The target is a ribosomal protein/NADH dehydrogenase domain-containing protein from Saccharomycetales.

Target sequence: MSTKLVLSKSLRELRFFFSQTGSESAAVKSFLNKEYKTIKDSNPHLPVLIRECSNISPALIMRFEKGVEVKKSLDKLTEEEISSVLTKAIN

Starting minibinder sequence: DEIYQRVLNIVLNPPPLKDREEFEKLARKYSKRKLKDGGGYEVEIDAMLSGDPKVIKAFEKLLKKLEQ

The predicted pose of the binder on its target:
Amino acid sequence: MSTKLVLSKSLRELRFFFSQTGSESAAVKSFLNKEYKTIKDSNPHLPVLIRECSNISPALIMRFEKGVEVKKSLDKLTEEEISSVLTKAIN
Amino acid sequence: DEIYQRVLNIVLNPPPLKDREEFEKLARKYSKRKLKDGGGYEVEIDAMLSGDPKVIKAFEKLLKKLEQ
Repeated sequence: MSTKLVLSKSLRELRFFFSQTGSESAAVKSFLNKEYKTIKDSNPHLPVLIRECSNISPALIMRFEKGVEVKKSLDKLTEEEISSVLTKAIN
Repeated sequence: DEIYQRVLNIVLNPPPLKDREEFEKLARKYSKRKLKDGGGYEVEIDAMLSGDPKVIKAFEKLLKKLEQ
């Protein structure tokens, strides 16, 4: 069982980007494989989208209320660091 | 539950070219976002699987084929 991941109520959407090719996305793919359901179960009203696109660096776009978006690069991050990016964004 | 994780796995590790077109067709058909170009997909797993039994059956057929 994964731990619960309750995120900020001001967060309106998560978009995870990865590329099928190359090794740069391995950590984000592994993170999502393990935690996607936990994120959704902990935040049932939060859309969490998985975007695949060729030749793109892994990234996370967090959309907040009033259309404010924050983009974070996930390149070269470990699974643990990706988790920290997500949890730190709630502050 | 089991279908949810199996679909998540294939979204993260899409099949080889032969079967990728079938997968992408389903993913785009039930995606809430339309992509401007023809490459890739953008999906929300819960939305794809929670609404329509036909969607679940379509993915189950694809998964059985790919898991051979």

Every structure and every effect on binding described here comes from a computer prediction, with no laboratory measurement behind it.

## Trial 1: E44D

Problem: How does E44D, in a binder loop, alter binding?

Solution: It leaves predicted binding about as it is. E44 forms a salt bridge with target K40 and rests against target P47. The shorter aspartate trades these for a hydrogen bond to target Y36 and contact with target L49, apparently an even exchange. The starting sequence remains the working design.

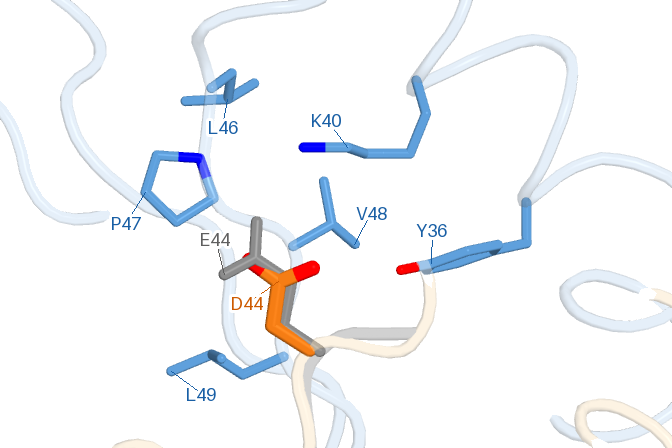
E44D near target Y36, K40, P47 and L49, with the old side chain gray, the new one orange and target residues blue. Only one of the repeated predictions is pictured each time, with dashes for its possible hydrogen bonds; the discussion ignores those that don't recur across predictions.

## Trial 2: Y41K

Problem: Can you assess whether Y41K, in the binder's strand, makes a better or a worse binder?

Solution: A far worse one, by prediction. Y41 lies against target E52, and their backbones share a hydrogen bond. Lysine loses both contacts and only grazes target I50 and R51. Since lysine has the same backbone groups, the ring probably helps hold the strand in position to pair. Y41 stays.

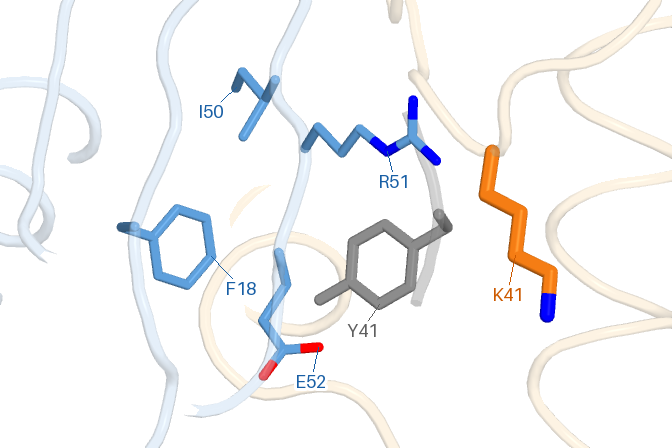
Y41K beside target I50, R51 and E52.

## Trial 3: E42L

Problem: Does E42L, one step along the strand, represent an improvement?

Solution: No, a predicted regression. E42 touches target L49 and R51 and forms a salt bridge with target R15. Leucine preserves the packing but has no charge for R15, and binder E44 also loses its bridge to target K40. The missing carboxylate is a likely cause, and E42 is retained.

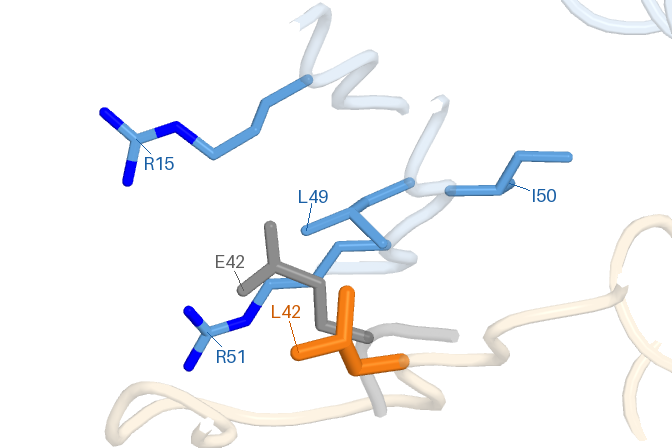
E42L with target R15, L49 and R51.

## Trial 4: Y41K and V43M

Problem: Are the strand changes Y41K and V43M together good or bad news for binding?

Solution: Very bad news, the prediction says. Binder Y41 and V43 make backbone hydrogen bonds with target E52 and I50, respectively, and both bonds vanish. K41 leans on target R51, while M43 scarcely reaches the target. Y41K already does great damage alone, so we learn only that methionine fails to rescue it. Neither is kept.

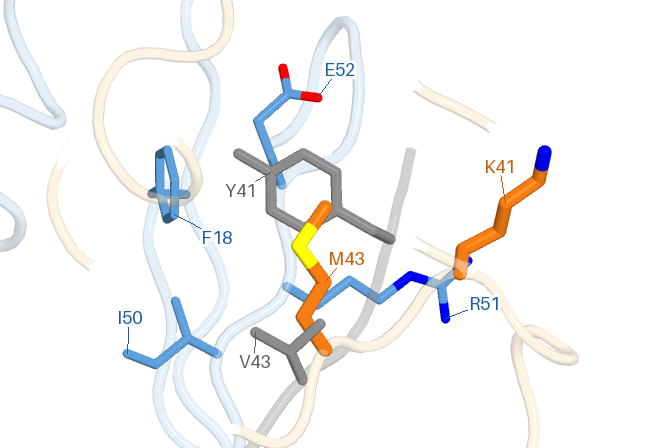
Y41K and V43M opposite target I50, R51 and E52.

## Trial 5: Y4L and E44Y

Problem: What's the verdict on Y4L, in the binder's first helix, with E44Y in the loop?

Solution: Unfavourable, with much weaker predicted binding. In the working design, Y4 sits against target Y36 and K37, and E44 pairs with target K40. The variant cannot be placed reliably on the target, so there are no new contacts to interpret and neither change can be singled out. Both are dropped.

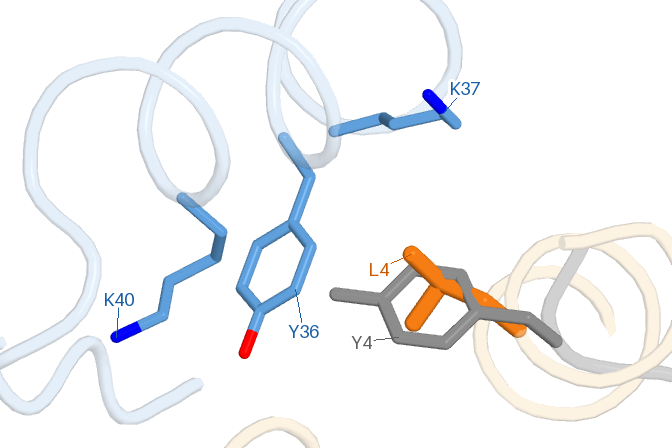
Y4L near target Y36, K37 and K40.

## Trial 6: F23L

Problem: Would you expect F23L, in the second helix, to help the binder engage the target?

Solution: Yes, it is predicted to help. Neither phenylalanine nor leucine makes lasting contact with the target, and elsewhere binder N13 loses its hydrogen bond to target K29. The contacts do not explain the gain, though leucine might suit the binder's own fold better. F23L joins the working design.

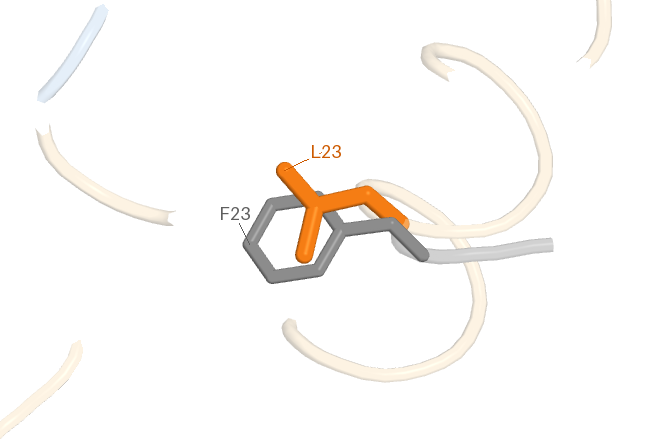
F23L, with no target residue near enough to draw.

## Trial 7: E42I

Problem: Briefly, what does E42I in the binder's strand do to binding?

Solution: It severely erodes predicted binding, and no dependable bound arrangement emerges. Isoleucine generally suits strands, but it cannot reproduce the salt bridge from E42 to target R15. As with leucine, the lost charge is a plausible reason. The working design keeps E42.

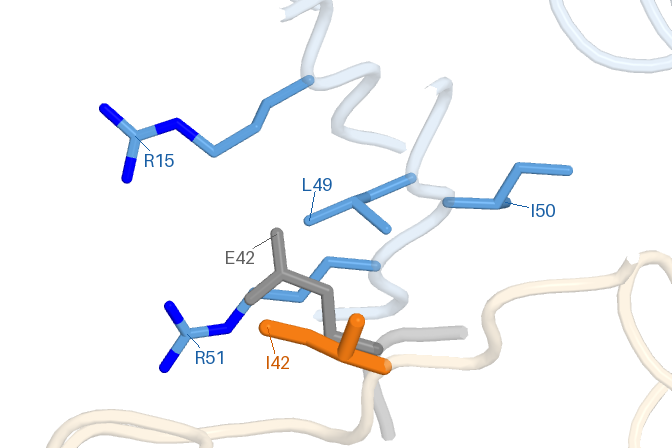
E42I with target R15, L49 and R51.

## Trial 8: Q5N

Problem: Would you judge the binder better or worse with Q5N in its first helix?

Solution: Neither; it stays comparable in the prediction. Q5 makes hydrogen bonds to target N33, including its backbone, and asparagine, one carbon shorter, has no stable contact. Binder D37 meanwhile gains a salt bridge with target R51. Either that compensates or the N33 bonds contribute little. Q5 stays.

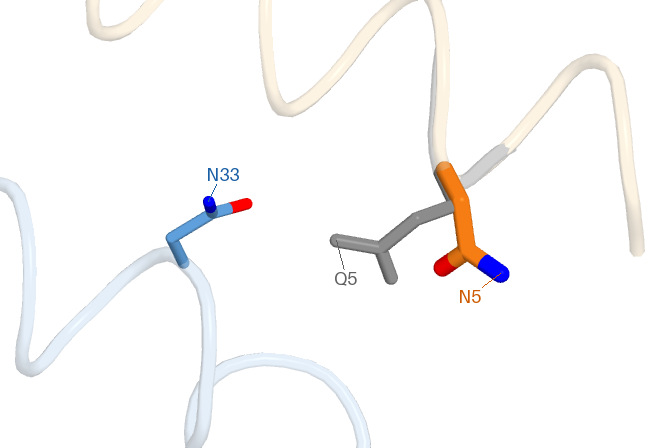
Q5N next to target N33.

## Trial 9: E44V and D46Y

Problem: Is the loop change E44V, combined with D46Y in the binder's third helix, an improvement?

Solution: No, a large computed regression. Both original acids form salt bridges with target K40, and neither replacement carries a charge. Leaving that lysine without either partner may be the trouble, but the variant's placement is too uncertain to show it. The pair is set aside.

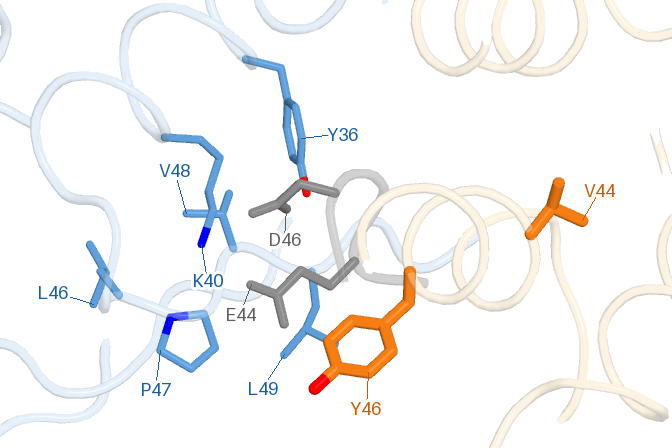
E44V and D46Y, laid onto the earlier design's pose, near target Y36, K40 and P47.

## Trial 10: G40H

Problem: May I ask whether G40H, in the loop before the binder's strand, is good or bad news?

Solution: Bad news for predicted binding. Glycine only brushes target R51 and E52, whereas histidine packs against E52 and hydrogen-bonds to it. Nearby, binder G38 gains a backbone bond with target S54, while binder G39 loses one to target R51. Perhaps the loop needs a shape that glycine adopts more easily, whatever contacts histidine adds. G40 remains.

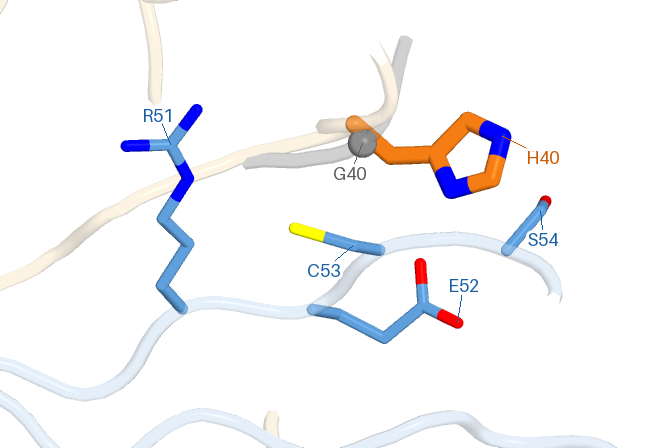
G40H beside target R51, E52 and S54.

## Trial 11: L8I and E44I

Problem: What's the verdict on L8I, in the binder's first helix, together with E44I?

Solution: Unfavourable, with weaker modelled binding. I8 still meets target N33 and Y36, as leucine does, but I44 gives up the glutamate's contacts with target K40 and P47. The binder shifts, and its R33 loses a salt bridge with target E13. New hydrogen bonds elsewhere seem insufficient to compensate. Either change could be responsible, and neither is carried forward.

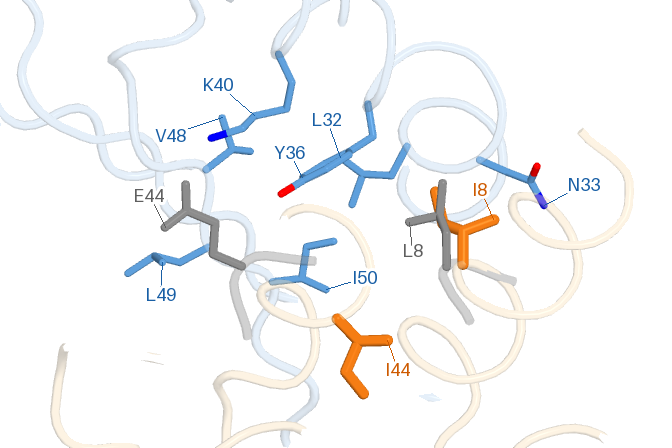
L8I and E44I with target N33, Y36 and K40.

## Trial 12: L8S and E44I

Problem: Would you expect L8S with that same E44I to help engagement?

Solution: No, it is expected to hinder engagement greatly, and the binder finds no trustworthy position. Only position 8 differs from the previous trial, which suggests that small, polar serine is a poorer partner than isoleucine for target N33 and the ring of Y36. The working design takes neither change.

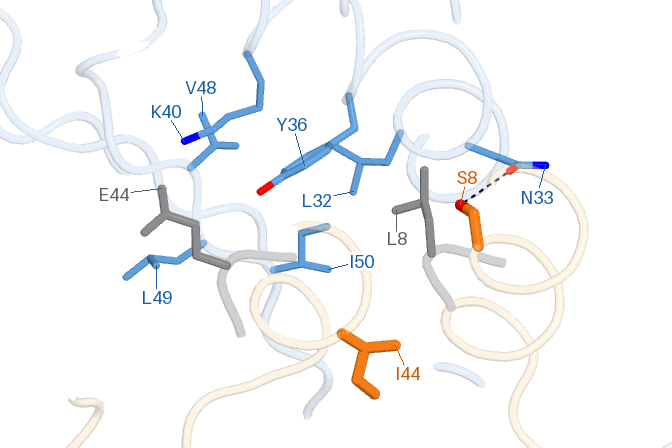
L8S and E44I with target N33, Y36 and K40.

## Trial 13: D46Y

Problem: How does D46Y alone affect binding?

Solution: It erodes computed binding. Tyrosine spreads across target Y36, K37 and K40 but forfeits the aspartate's salt bridge to K40, and binder I45 comes away from target I50. The broader packing apparently does not repay those losses. The setback is smaller than in trial 9, implying that E44V adds harm there. D46 stays.

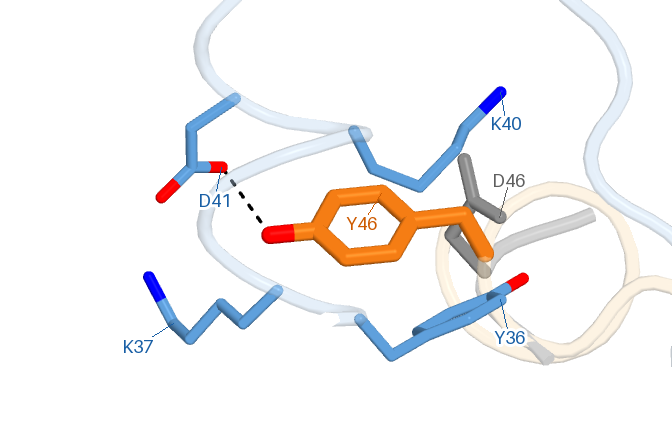
D46Y near target Y36, K37 and K40.

## Trial 14: N9Y

Problem: Could you assess whether N9Y, in the first helix, gives a better or a worse binder?

Solution: Neither; predicted binding stays comparable. Both side chains merely skim target N33, so the ring finds little to do. Binder Q5 loses its hydrogen bonds to N33, again suggesting that they are dispensable. The change is not adopted.

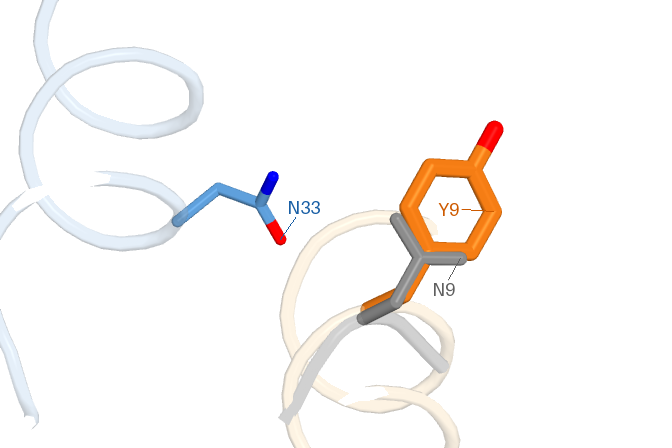
N9Y next to target N33.

## Trial 15: E42W

Problem: Does E42W in the binder's strand represent an improvement?

Solution: No, a steep predicted regression. Tryptophan touches target R15, F17, L49, I50 and R51, but the salt bridge to R15 is gone. Next door, binder Y41 loses both its backbone bond and its packing with target E52. The bulky ring probably disturbs strand pairing on top of removing the charge. E42 is kept.

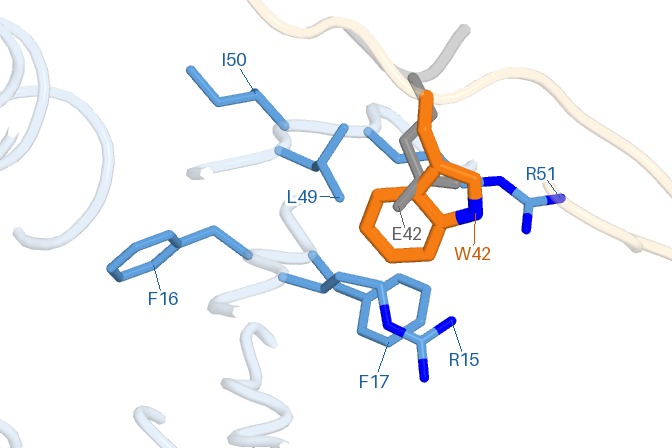
E42W among target R15, F17, L49 and R51.

## Trial 16: V11Y and E42Y

Problem: Is V11Y in the binder's first helix, paired with E42Y, good or bad news?

Solution: Very bad news for modelled binding. V11 rests on target I50, whereas Y11 only grazes target F18. Y42 lies along target L49, I50 and R51 without the bridge to R15. Every other replacement tried for E42 also does harm, so V11Y cannot be judged separately. Both are discarded.

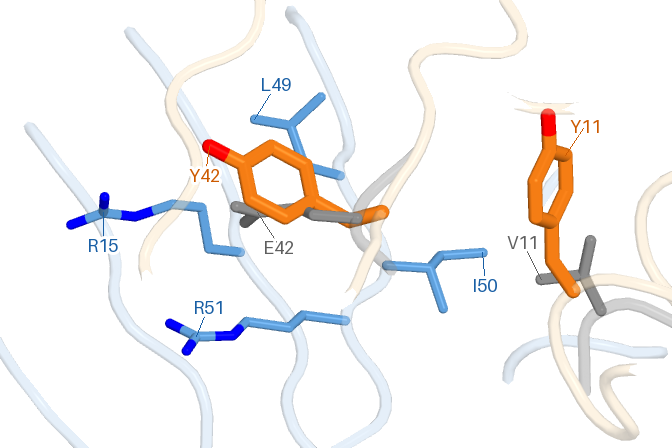
E42Y and V11Y with target R15, L49, I50 and R51.

## Trial 17: Y4V and A47Y

Problem: What's the verdict on Y4V in the binder's first helix with A47Y in its third?

Solution: Favourable: predicted binding improves. Valine keeps the tyrosine's contact with target Y36 but not K37, and position 47 has no lasting target contact before or after. Binder L12 gains packing and a backbone hydrogen bond with target K29 while leaving target I50. Target Y36 now hydrogen-bonds to binder D46 in place of binder I45, and binder E44 loses its bridge to target K40. A subtle reseating may explain the gain, but neither change can be credited alone. Both enter the working design.

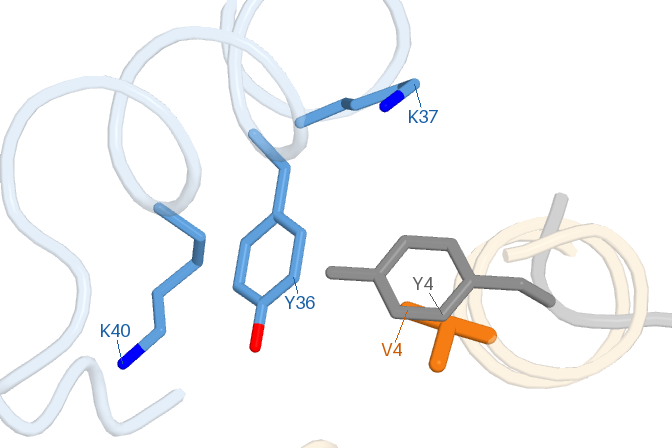
Y4V near target Y36, K37 and K40.

## What the predictions favour

The best design carries Y4V, F23L and A47Y, and is predicted to bind far better than the start, with a confidently modelled interface.

Final sequence: DEIVQRVLNIVLNPPPLKDREELEKLARKYSKRKLKDGGGYEVEIDYMLSGDPKVIKAFEKLLKKLEQ

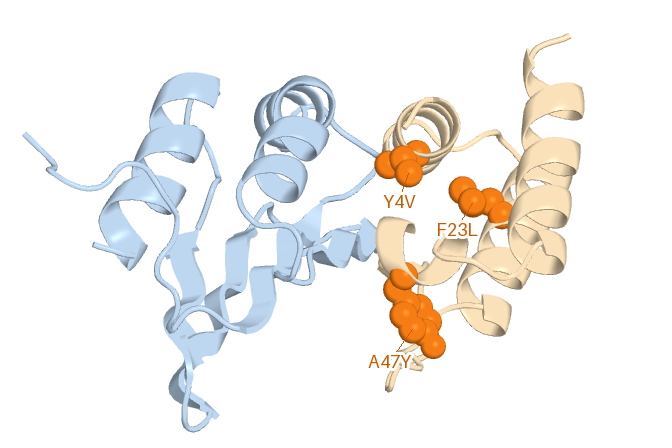
The whole final complex, with the target pale blue, the binder pale orange and the side chains that differ from the start as orange spheres.

The predictions favour a short binder strand paired with the target's own, Y41 bonding to the backbone of target E52 and V43 to that of target I50. They prefer tyrosine to lysine at binder position 41 and glycine to histidine at 40. The clearest preference is for glutamate at 42, facing target R15: leucine, isoleucine and tryptophan each fare worse. Around the strand, binder R20, R33 and D37 form salt bridges with target E52, E13 and R51, respectively, though no trial changes them.

The binder's first helix supplies nonpolar side chains: V4 and L8 on target Y36, V11 on target I50, and L12 among target F18, K29, L32 and N33. The polar positions 5 and 9 tolerate the changes tried. Near target Y36 and K40, the predictions favour acids at binder 44 and 46, even though the final design has no salt bridge to K40. Aspartate serves about as well as glutamate at 44, and the evidence against uncharged residues there comes only from paired changes.

What the predictions discourage is disrupting the strand pairing, placing a small polar residue at binder position 8, or trading interface acids for hydrophobic bulk, even when that bulk touches more of the target.